# Nanobody mutations at a sheet surface of pyridoxamine 5'-phosphate oxidase

The surface that the nanobody covers on this actinomycete pyridoxamine 5'-phosphate oxidase consists mostly of β-strands and their adjoining loops, with aliphatic and aromatic side chains set among polar and acidic ones. All structures and binding outcomes here are computational estimates, and none has been measured.

Target sequence: MSVKVDLDRLSGTLADFTFAYLVTVGDDFRAHTVAVSPVLSGGTFDVGPVGNGTRRNTSAHPDVTLVWPPHDPGGHSLIVDGRGRVDGDAVTVTPVGAVLHRPAPT

Starting nanobody, the first running best: QVQLQESGGGLVEAGGSLRLSCLGSGLKTIFIYFGWFRQAPGKEREFVASIASIAGIENYADSVKGRFTISRDNAKNTVYLQMSSLKPEDTAVYYCAGRDAFGAAVWGQGTQVTVSS

Modelled complex:
Amino acid sequence: MSVKVDLDRLSGTLADFTFAYLVTVGDDFRAHTVAVSPVLSGGTFDVGPVGNGTRRNTSAHPDVTLVWPPHDPGGHSLIVDGRGRVDGDAVTVTPVGAVLHRPAPT
Amino acid sequence: QVQLQESGGGLVEAGGSLRLSCLGSGLKTIFIYFGWFRQAPGKEREFVASIASIAGIENYADSVKGRFTISRDNAKNTVYLQMSSLKPEDTAVYYCAGRDAFGAAVWGQGTQVTVSS
Repeated sequence: MSVKVDLDRLSGTLADFTFAYLVTVGDDFRAHTVAVSPVLSGGTFDVGPVGNGTRRNTSAHPDVTLVWPPHDPGGHSLIVDGRGRVDGDAVTVTPVGAVLHRPAPT
Repeated sequence: QVQLQESGGGLVEAGGSLRLSCLGSGLKTIFIYFGWFRQAPGKEREFVASIASIAGIENYADSVKGRFTISRDNAKNTVYLQMSSLKPEDTAVYYCAGRDAFGAAVWGQGTQVTVSS
């Protein structure tokens, strides 16, 4: 189940979360998924330094995704699609869309 | 189990258009990316286009930019590849793929596209 999150409410929504995974994909559709502590400032996430594989993926496919897992069991994940930019050994992400997601009961 | 099924392939003259579809079934997790790939005889599989699931951010291989468009219809759980200005070098088996944040990609079986000169 996904509920849209307006981008201007991200700062408040983030209060319920601690760390994220940055997901990037290459031309072979393999993912590099790394744990990060993004900081939102001026509408842009500073993800910090990341490995060479993540930087190569971000350069080739700037469409990246941040996933904050739920703090409590059964809670929502925050998922943000954005555009990544490599700056030295670091990545920044400009968010484009966000949802709160919880797996549907089946 | 999760499955992806391509359709819409066929024979088309150079300069023509074709729309491929990729229908997902058995989805219990959110895919964060969908992609189209192709494999010509004797060549390695190559990236064609991708779309980020939440924001709809598109990415394209240089060889198809301006000619191909990827899109999604969430209500039908379907991803499309609209191909225009087709060339003989676009001849290939086209594969759809989807992936979540952590698991391996899920691939379709492929659909043949043949562009005659």

Residues are numbered sequentially along each chain, not by an antibody scheme. Every mutation is in the binder, and each variant is built on the running best and compared with it.

## 1. Ile57Lys and Phe102Ile

Together, Ile57Lys and Phe102Ile decrease the binder's predicted affinity. In the starting design, Ile57 in CDR2 rests against target Asp63, Gly82, Arg83 and Val96, while Phe102 in CDR3 meets target Tyr21 and Thr33. The variant cannot be placed reliably on the target, and neither mutation can be singled out as the cause.

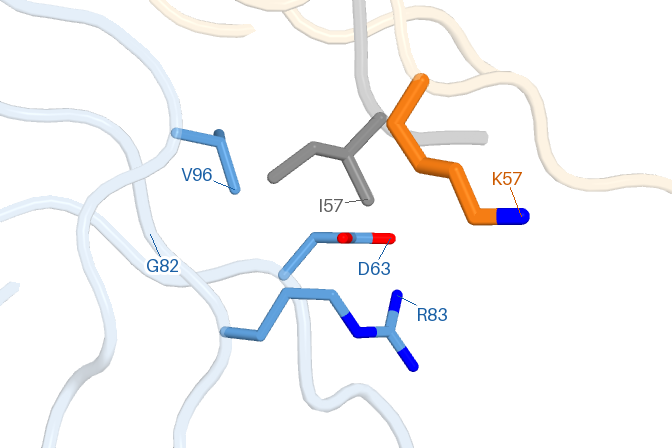
Ile57Lys near target Asp63, Gly82, Arg83 and Val96, with the old side chain gray, the new one orange and target residues blue. In every panel, a dashed line is a polar contact in that particular model; the text follows the consensus of the predictions, so the two can differ.

## 2. Ile30Ser

Ile30Ser, in CDR1, is predicted to be detrimental. The isoleucine lies against target His101, whereas the serine variant has no dependable binding pose. A small polar side chain probably offers the histidine ring too little surface.

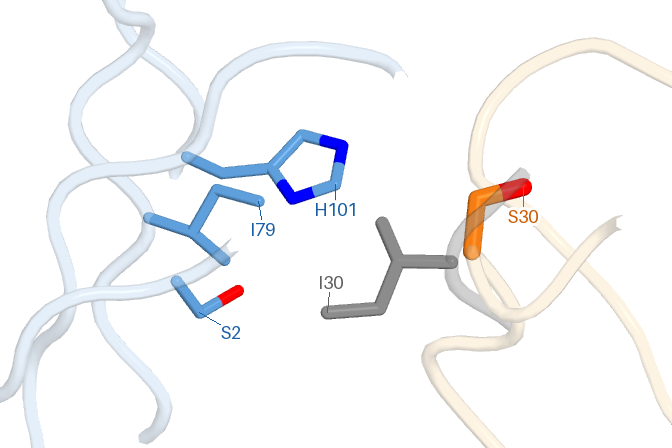
Ile30Ser with target Ser2, Ile79 and His101.

## 3. Ile32Thr

With Ile32Thr in place, predicted binding is weaker than for the running best. This CDR1 isoleucine contacts target Val23 and Thr65, and the pose becomes uncertain without it. Threonine keeps the β-branch but is shorter and more polar, suggesting that the site needs nonpolar bulk.

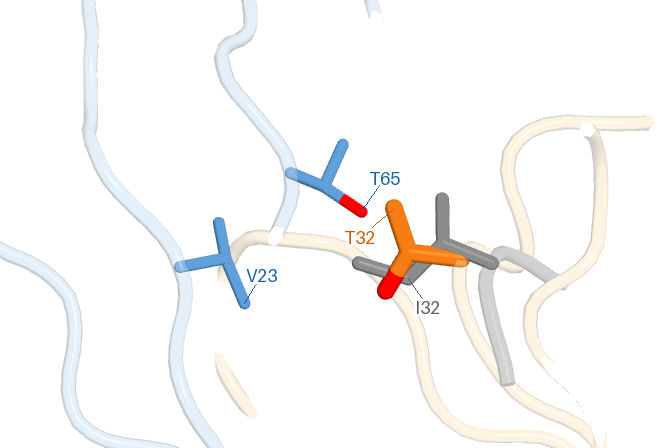
Ile32Thr with target Val23 and Thr65.

## 4. Arg99Val

After Arg99Val, predicted binding is greatly improved. The CDR3 arginine contacts target Phe29 and Ala31 and hydrogen-bonds to the Phe29 backbone; valine instead sits against target Val25 and Phe29. A compact, uncharged side chain plausibly suits this hydrophobic patch better.

Other contacts shift too. Binder Tyr33, Phe37 and Ser50 gain contact with target His61, Asp27 and Phe29, respectively. Binder Phe47 and Asn59 lose their interactions with target His61, and binder Ala101 loses its backbone hydrogen bond to target Thr33. This variant becomes the running best.

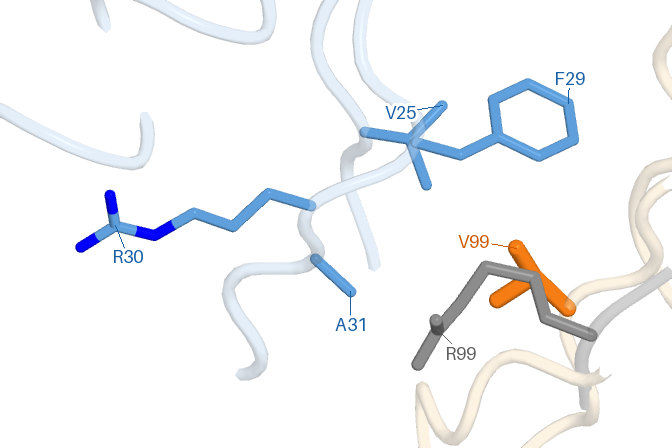
Arg99Val with target Val25, Phe29, Arg30 and Ala31.

## 5. Ser53Arg

The Ser53Arg mutation in CDR2 lowers predicted affinity. Both serine and arginine only graze target Asp81, so the added positive charge makes no evident salt bridge. The contacts do not explain the loss.

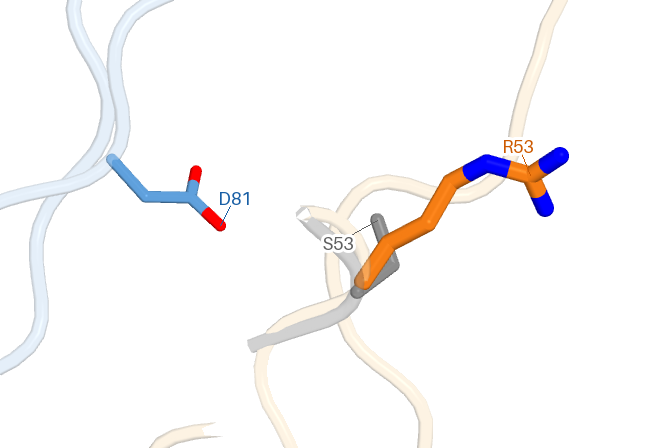
Ser53Arg with target Asp81.

## 6. Thr29Ser

Thr29Ser is computed to be inconsequential and is not retained. The CDR1 threonine has no consistent contact with the target, and serine merely brushes target His101, as befits a peripheral position.

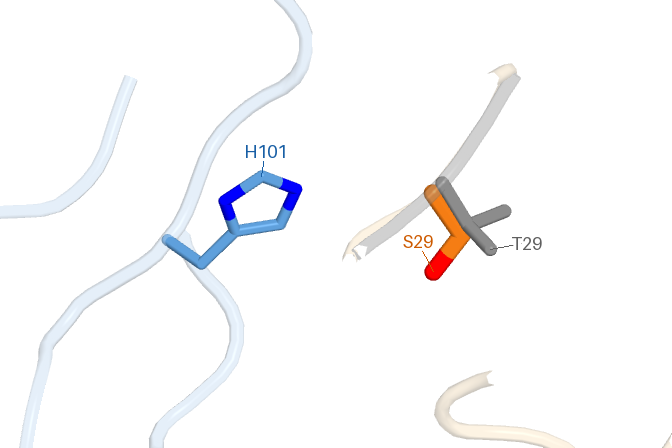
Thr29Ser with target His101.

## 7. Ala101Arg

With Ala101Arg, modelled binding is much weaker than for the running best. The CDR3 alanine lightly touches target Val23 and Val67. Arginine presses more fully against Val67, while binder Tyr33 loses contact with target His61. The likely cost is a long, charged side chain crowded into nonpolar surroundings.

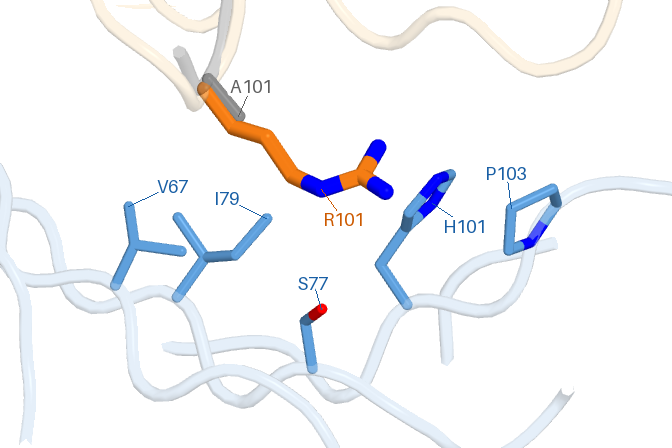
Ala101Arg with target Val67, Ser77, Ile79, His101 and Pro103.

## 8. Ser53Arg and Ala101Arg

After Ser53Arg and Ala101Arg together, predicted binding is sharply reduced. The original residues make only light contacts, Ser53 with target Asp81 and Ala101 with target Val23 and Val67, yet the double variant has no credible pose. Each arginine is unfavorable alone, and pairing them rescues neither.

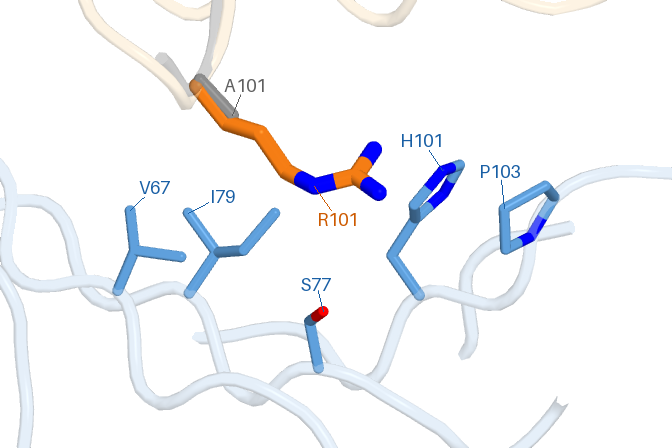
Ala101Arg in the double variant, with target Val67, Ser77, Ile79, His101 and Pro103.

## 9. Ala55Leu

The Ala55Leu mutation greatly decreases predicted affinity. This CDR2 alanine fits against target Asp81 and Val96, and its backbone hydrogen-bonds to Asp81. With leucine, the complex is no longer modelled reliably, probably because so close an approach leaves no room for a larger side chain.

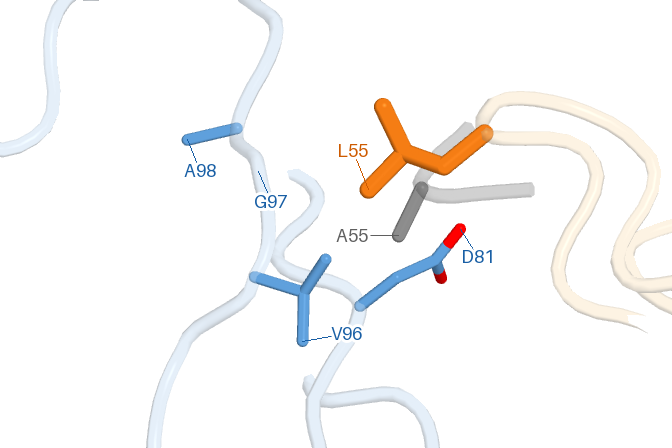
Ala55Leu with target Asp81, Val96, Gly97 and Ala98.

## 10. Ala52Ser

Ala52Ser, also in CDR2, is predicted to be neutral. Alanine scarcely reaches target Asp81, whereas the serine forms a hydrogen bond with it. That bond may only repay the cost of removing water from both groups. The running best keeps alanine.

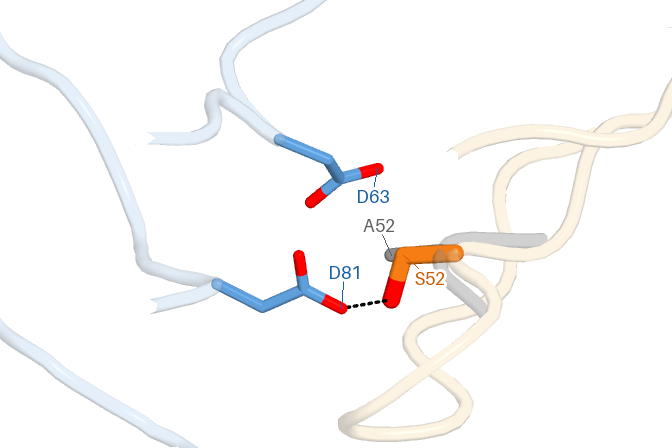
Ala52Ser with target Asp63 and Asp81.

## 11. Phe34Tyr

With Phe34Tyr in place, predicted binding is about the same as for the running best. Either CDR1 ring makes only glancing contact with target Phe29, and the added hydroxyl finds no target partner. The mutation is not carried forward.

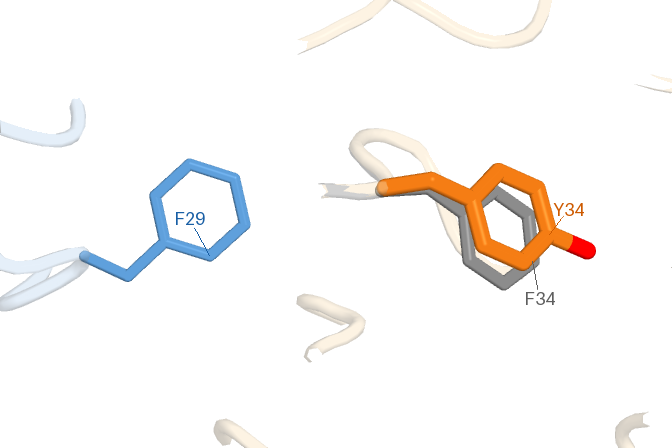
Phe34Tyr with target Phe29.

## 12. Ile30Leu

After Ile30Leu, binding is expected to weaken. In the running best, Ile30 bridges target Ile79 and His101, but leucine retains only His101. Since both serine and leucine fare worse here, the position appears to need isoleucine's shape as well as its hydrophobicity.

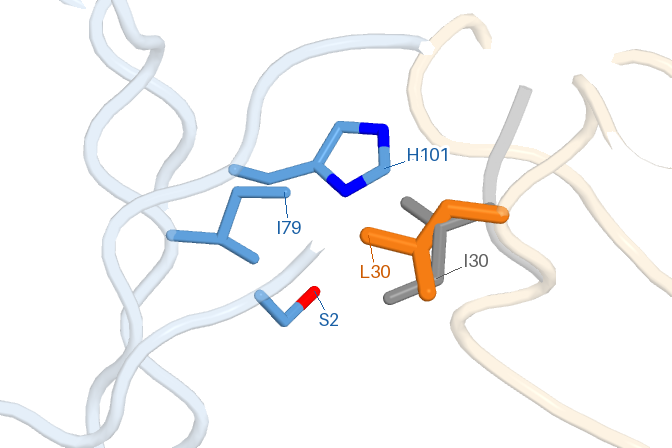
Ile30Leu with target Ser2, Ile79 and His101.

## 13. Tyr33Leu

The Tyr33Leu mutation in CDR1 increases predicted affinity. Tyrosine contacts target Val25, Phe29, His61, Asp63, Val64 and Thr65, hydrogen-bonding to the backbone along Asp63 to Thr65 and to the Thr65 side chain. Leucine keeps only the packing against Val25, Phe29 and His61.

The lost contacts do not account for the gain. Possibly the smaller side chain fits the hydrophobic patch with less strain and avoids burying a hydroxyl. This variant becomes the running best.

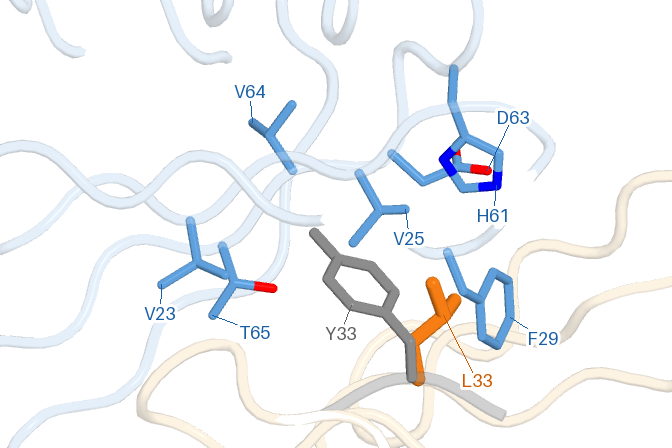
Tyr33Leu with target Val23, Val25, Phe29, His61, Asp63, Val64 and Thr65.

## 14. Phe102Leu and Ala105Leu

The CDR3 pair Phe102Leu and Ala105Leu is predicted to be beneficial. Binder position 102 keeps its backbone hydrogen bond to target Thr33, while leucine at 105 turns a marginal contact with target Phe29 into close packing. Elsewhere, binder Ile30 picks up target Ile79, and binder Leu33 loses target His61.

Fuller coverage of Phe29 is a plausible explanation, but neither mutation is tested alone. Both enter the running best.

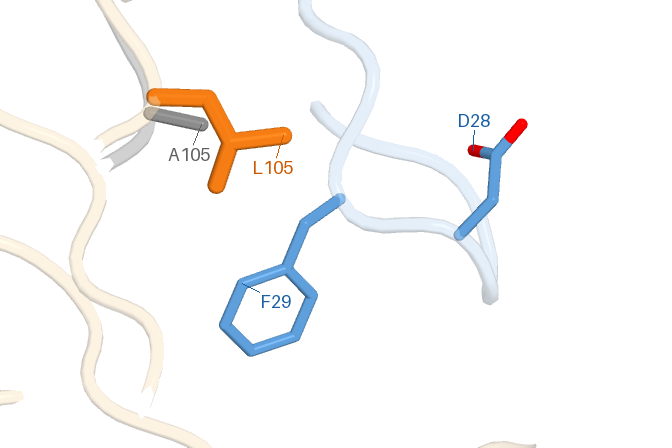
Ala105Leu with target Asp28 and Phe29.

## 15. Ala101Arg

With Ala101Arg introduced into this updated design, predicted binding is again much weaker than for the running best. Alanine skims target Val23, Val67 and Ile79; arginine lies against Val67 and hydrogen-bonds to target Ser77. The new bond apparently cannot offset placing bulk and charge among these nonpolar residues.

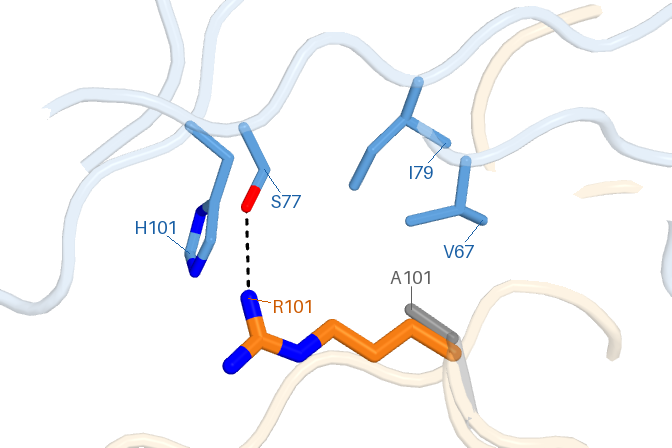
Ala101Arg with target Val67, Ser77, Ile79 and His101.

## 16. Ile54Leu

After Ile54Leu, computed binding is greatly reduced. This CDR2 isoleucine nestles among target Ile79, Asp81, Gly97, Ala98 and Val99, with a backbone hydrogen bond to Asp81. Leucine contacts only Ile79 and Val99 and loses the bond. Moving the side-chain branch probably spoils a close fit and displaces the backbone.

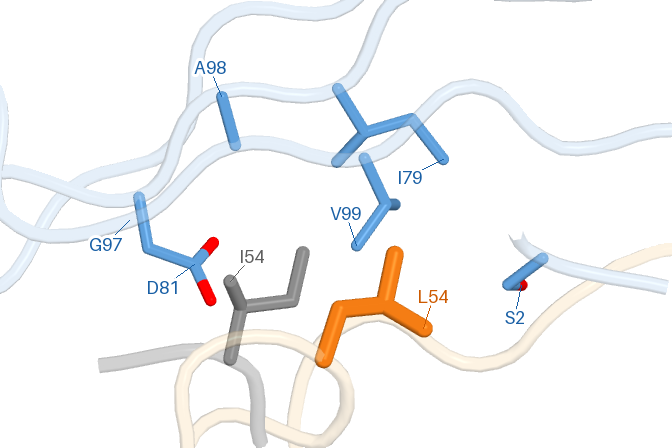
Ile54Leu with target Ser2, Ile79, Asp81, Gly97, Ala98 and Val99.

## 17. Gly103Leu

The Gly103Leu mutation strongly decreases predicted affinity. The CDR3 glycine just grazes target Val23, Ala31 and Thr33, and the leucine variant has no reliable placement. The side chain may collide with the target, or the loop may need a backbone conformation that favors glycine.

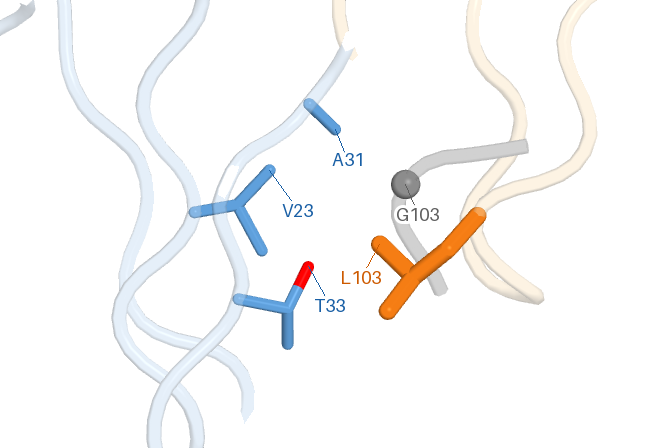
Gly103Leu with target Val23, Ala31 and Thr33.

## Final design and target preferences

The best design overall is variant 14, carrying Tyr33Leu, Arg99Val, Phe102Leu and Ala105Leu. Its interface is modelled with confidence, and its predicted binding is far better than that of the starting nanobody.

Final sequence: QVQLQESGGGLVEAGGSLRLSCLGSGLKTIFILFGWFRQAPGKEREFVASIASIAGIENYADSVKGRFTISRDNAKNTVYLQMSSLKPEDTAVYYCAGVDALGALVWGQGTQVTVSS

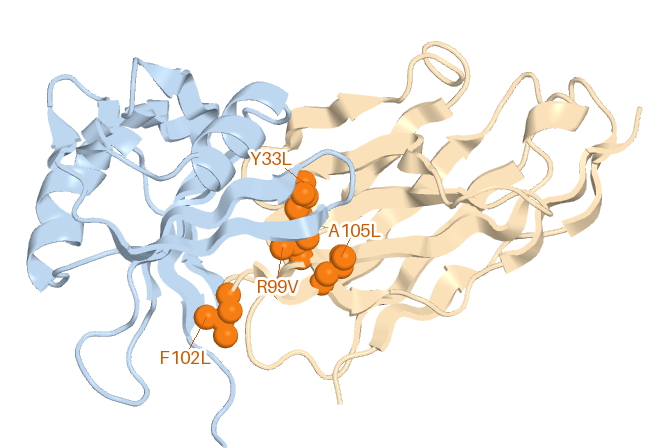
The final complex, with the target pale blue, the binder pale orange and side chains that differ from the start as orange spheres.

The predictions favor hydrophobic enclosure of target Phe29, which contacts binder Leu33, Phe37, Ser50, Ala97, Val99 and Leu105. Aliphatic side chains at binder positions 33 and 99, which also reach target Val25, do better than the original tyrosine and arginine despite giving up hydrogen bonds.

Along the strands, the models favor isoleucine at binder position 30 against target Ile79 and His101, at 32 against target Val23 and Thr65, and at 54 between target Ile79 and Gly97 to Val99. Binder Ile57 covers target Asp63 and Val96, though it is never varied alone. Hydrogen bonds link the backbones of binder Ile54 and Ala55 to target Asp81, the backbone of binder Leu102 to target Thr33, and binder Asn59 to target Asp63.

Small residues are favored at binder positions 55, 101 and 103, while 29, 34 and 52 tolerate the conservative changes tried. The predictions argue against arginine at binder positions 53, 99 and 101, against smaller polar residues at 30 and 32, and against treating leucine as interchangeable with isoleucine at 30 or 54.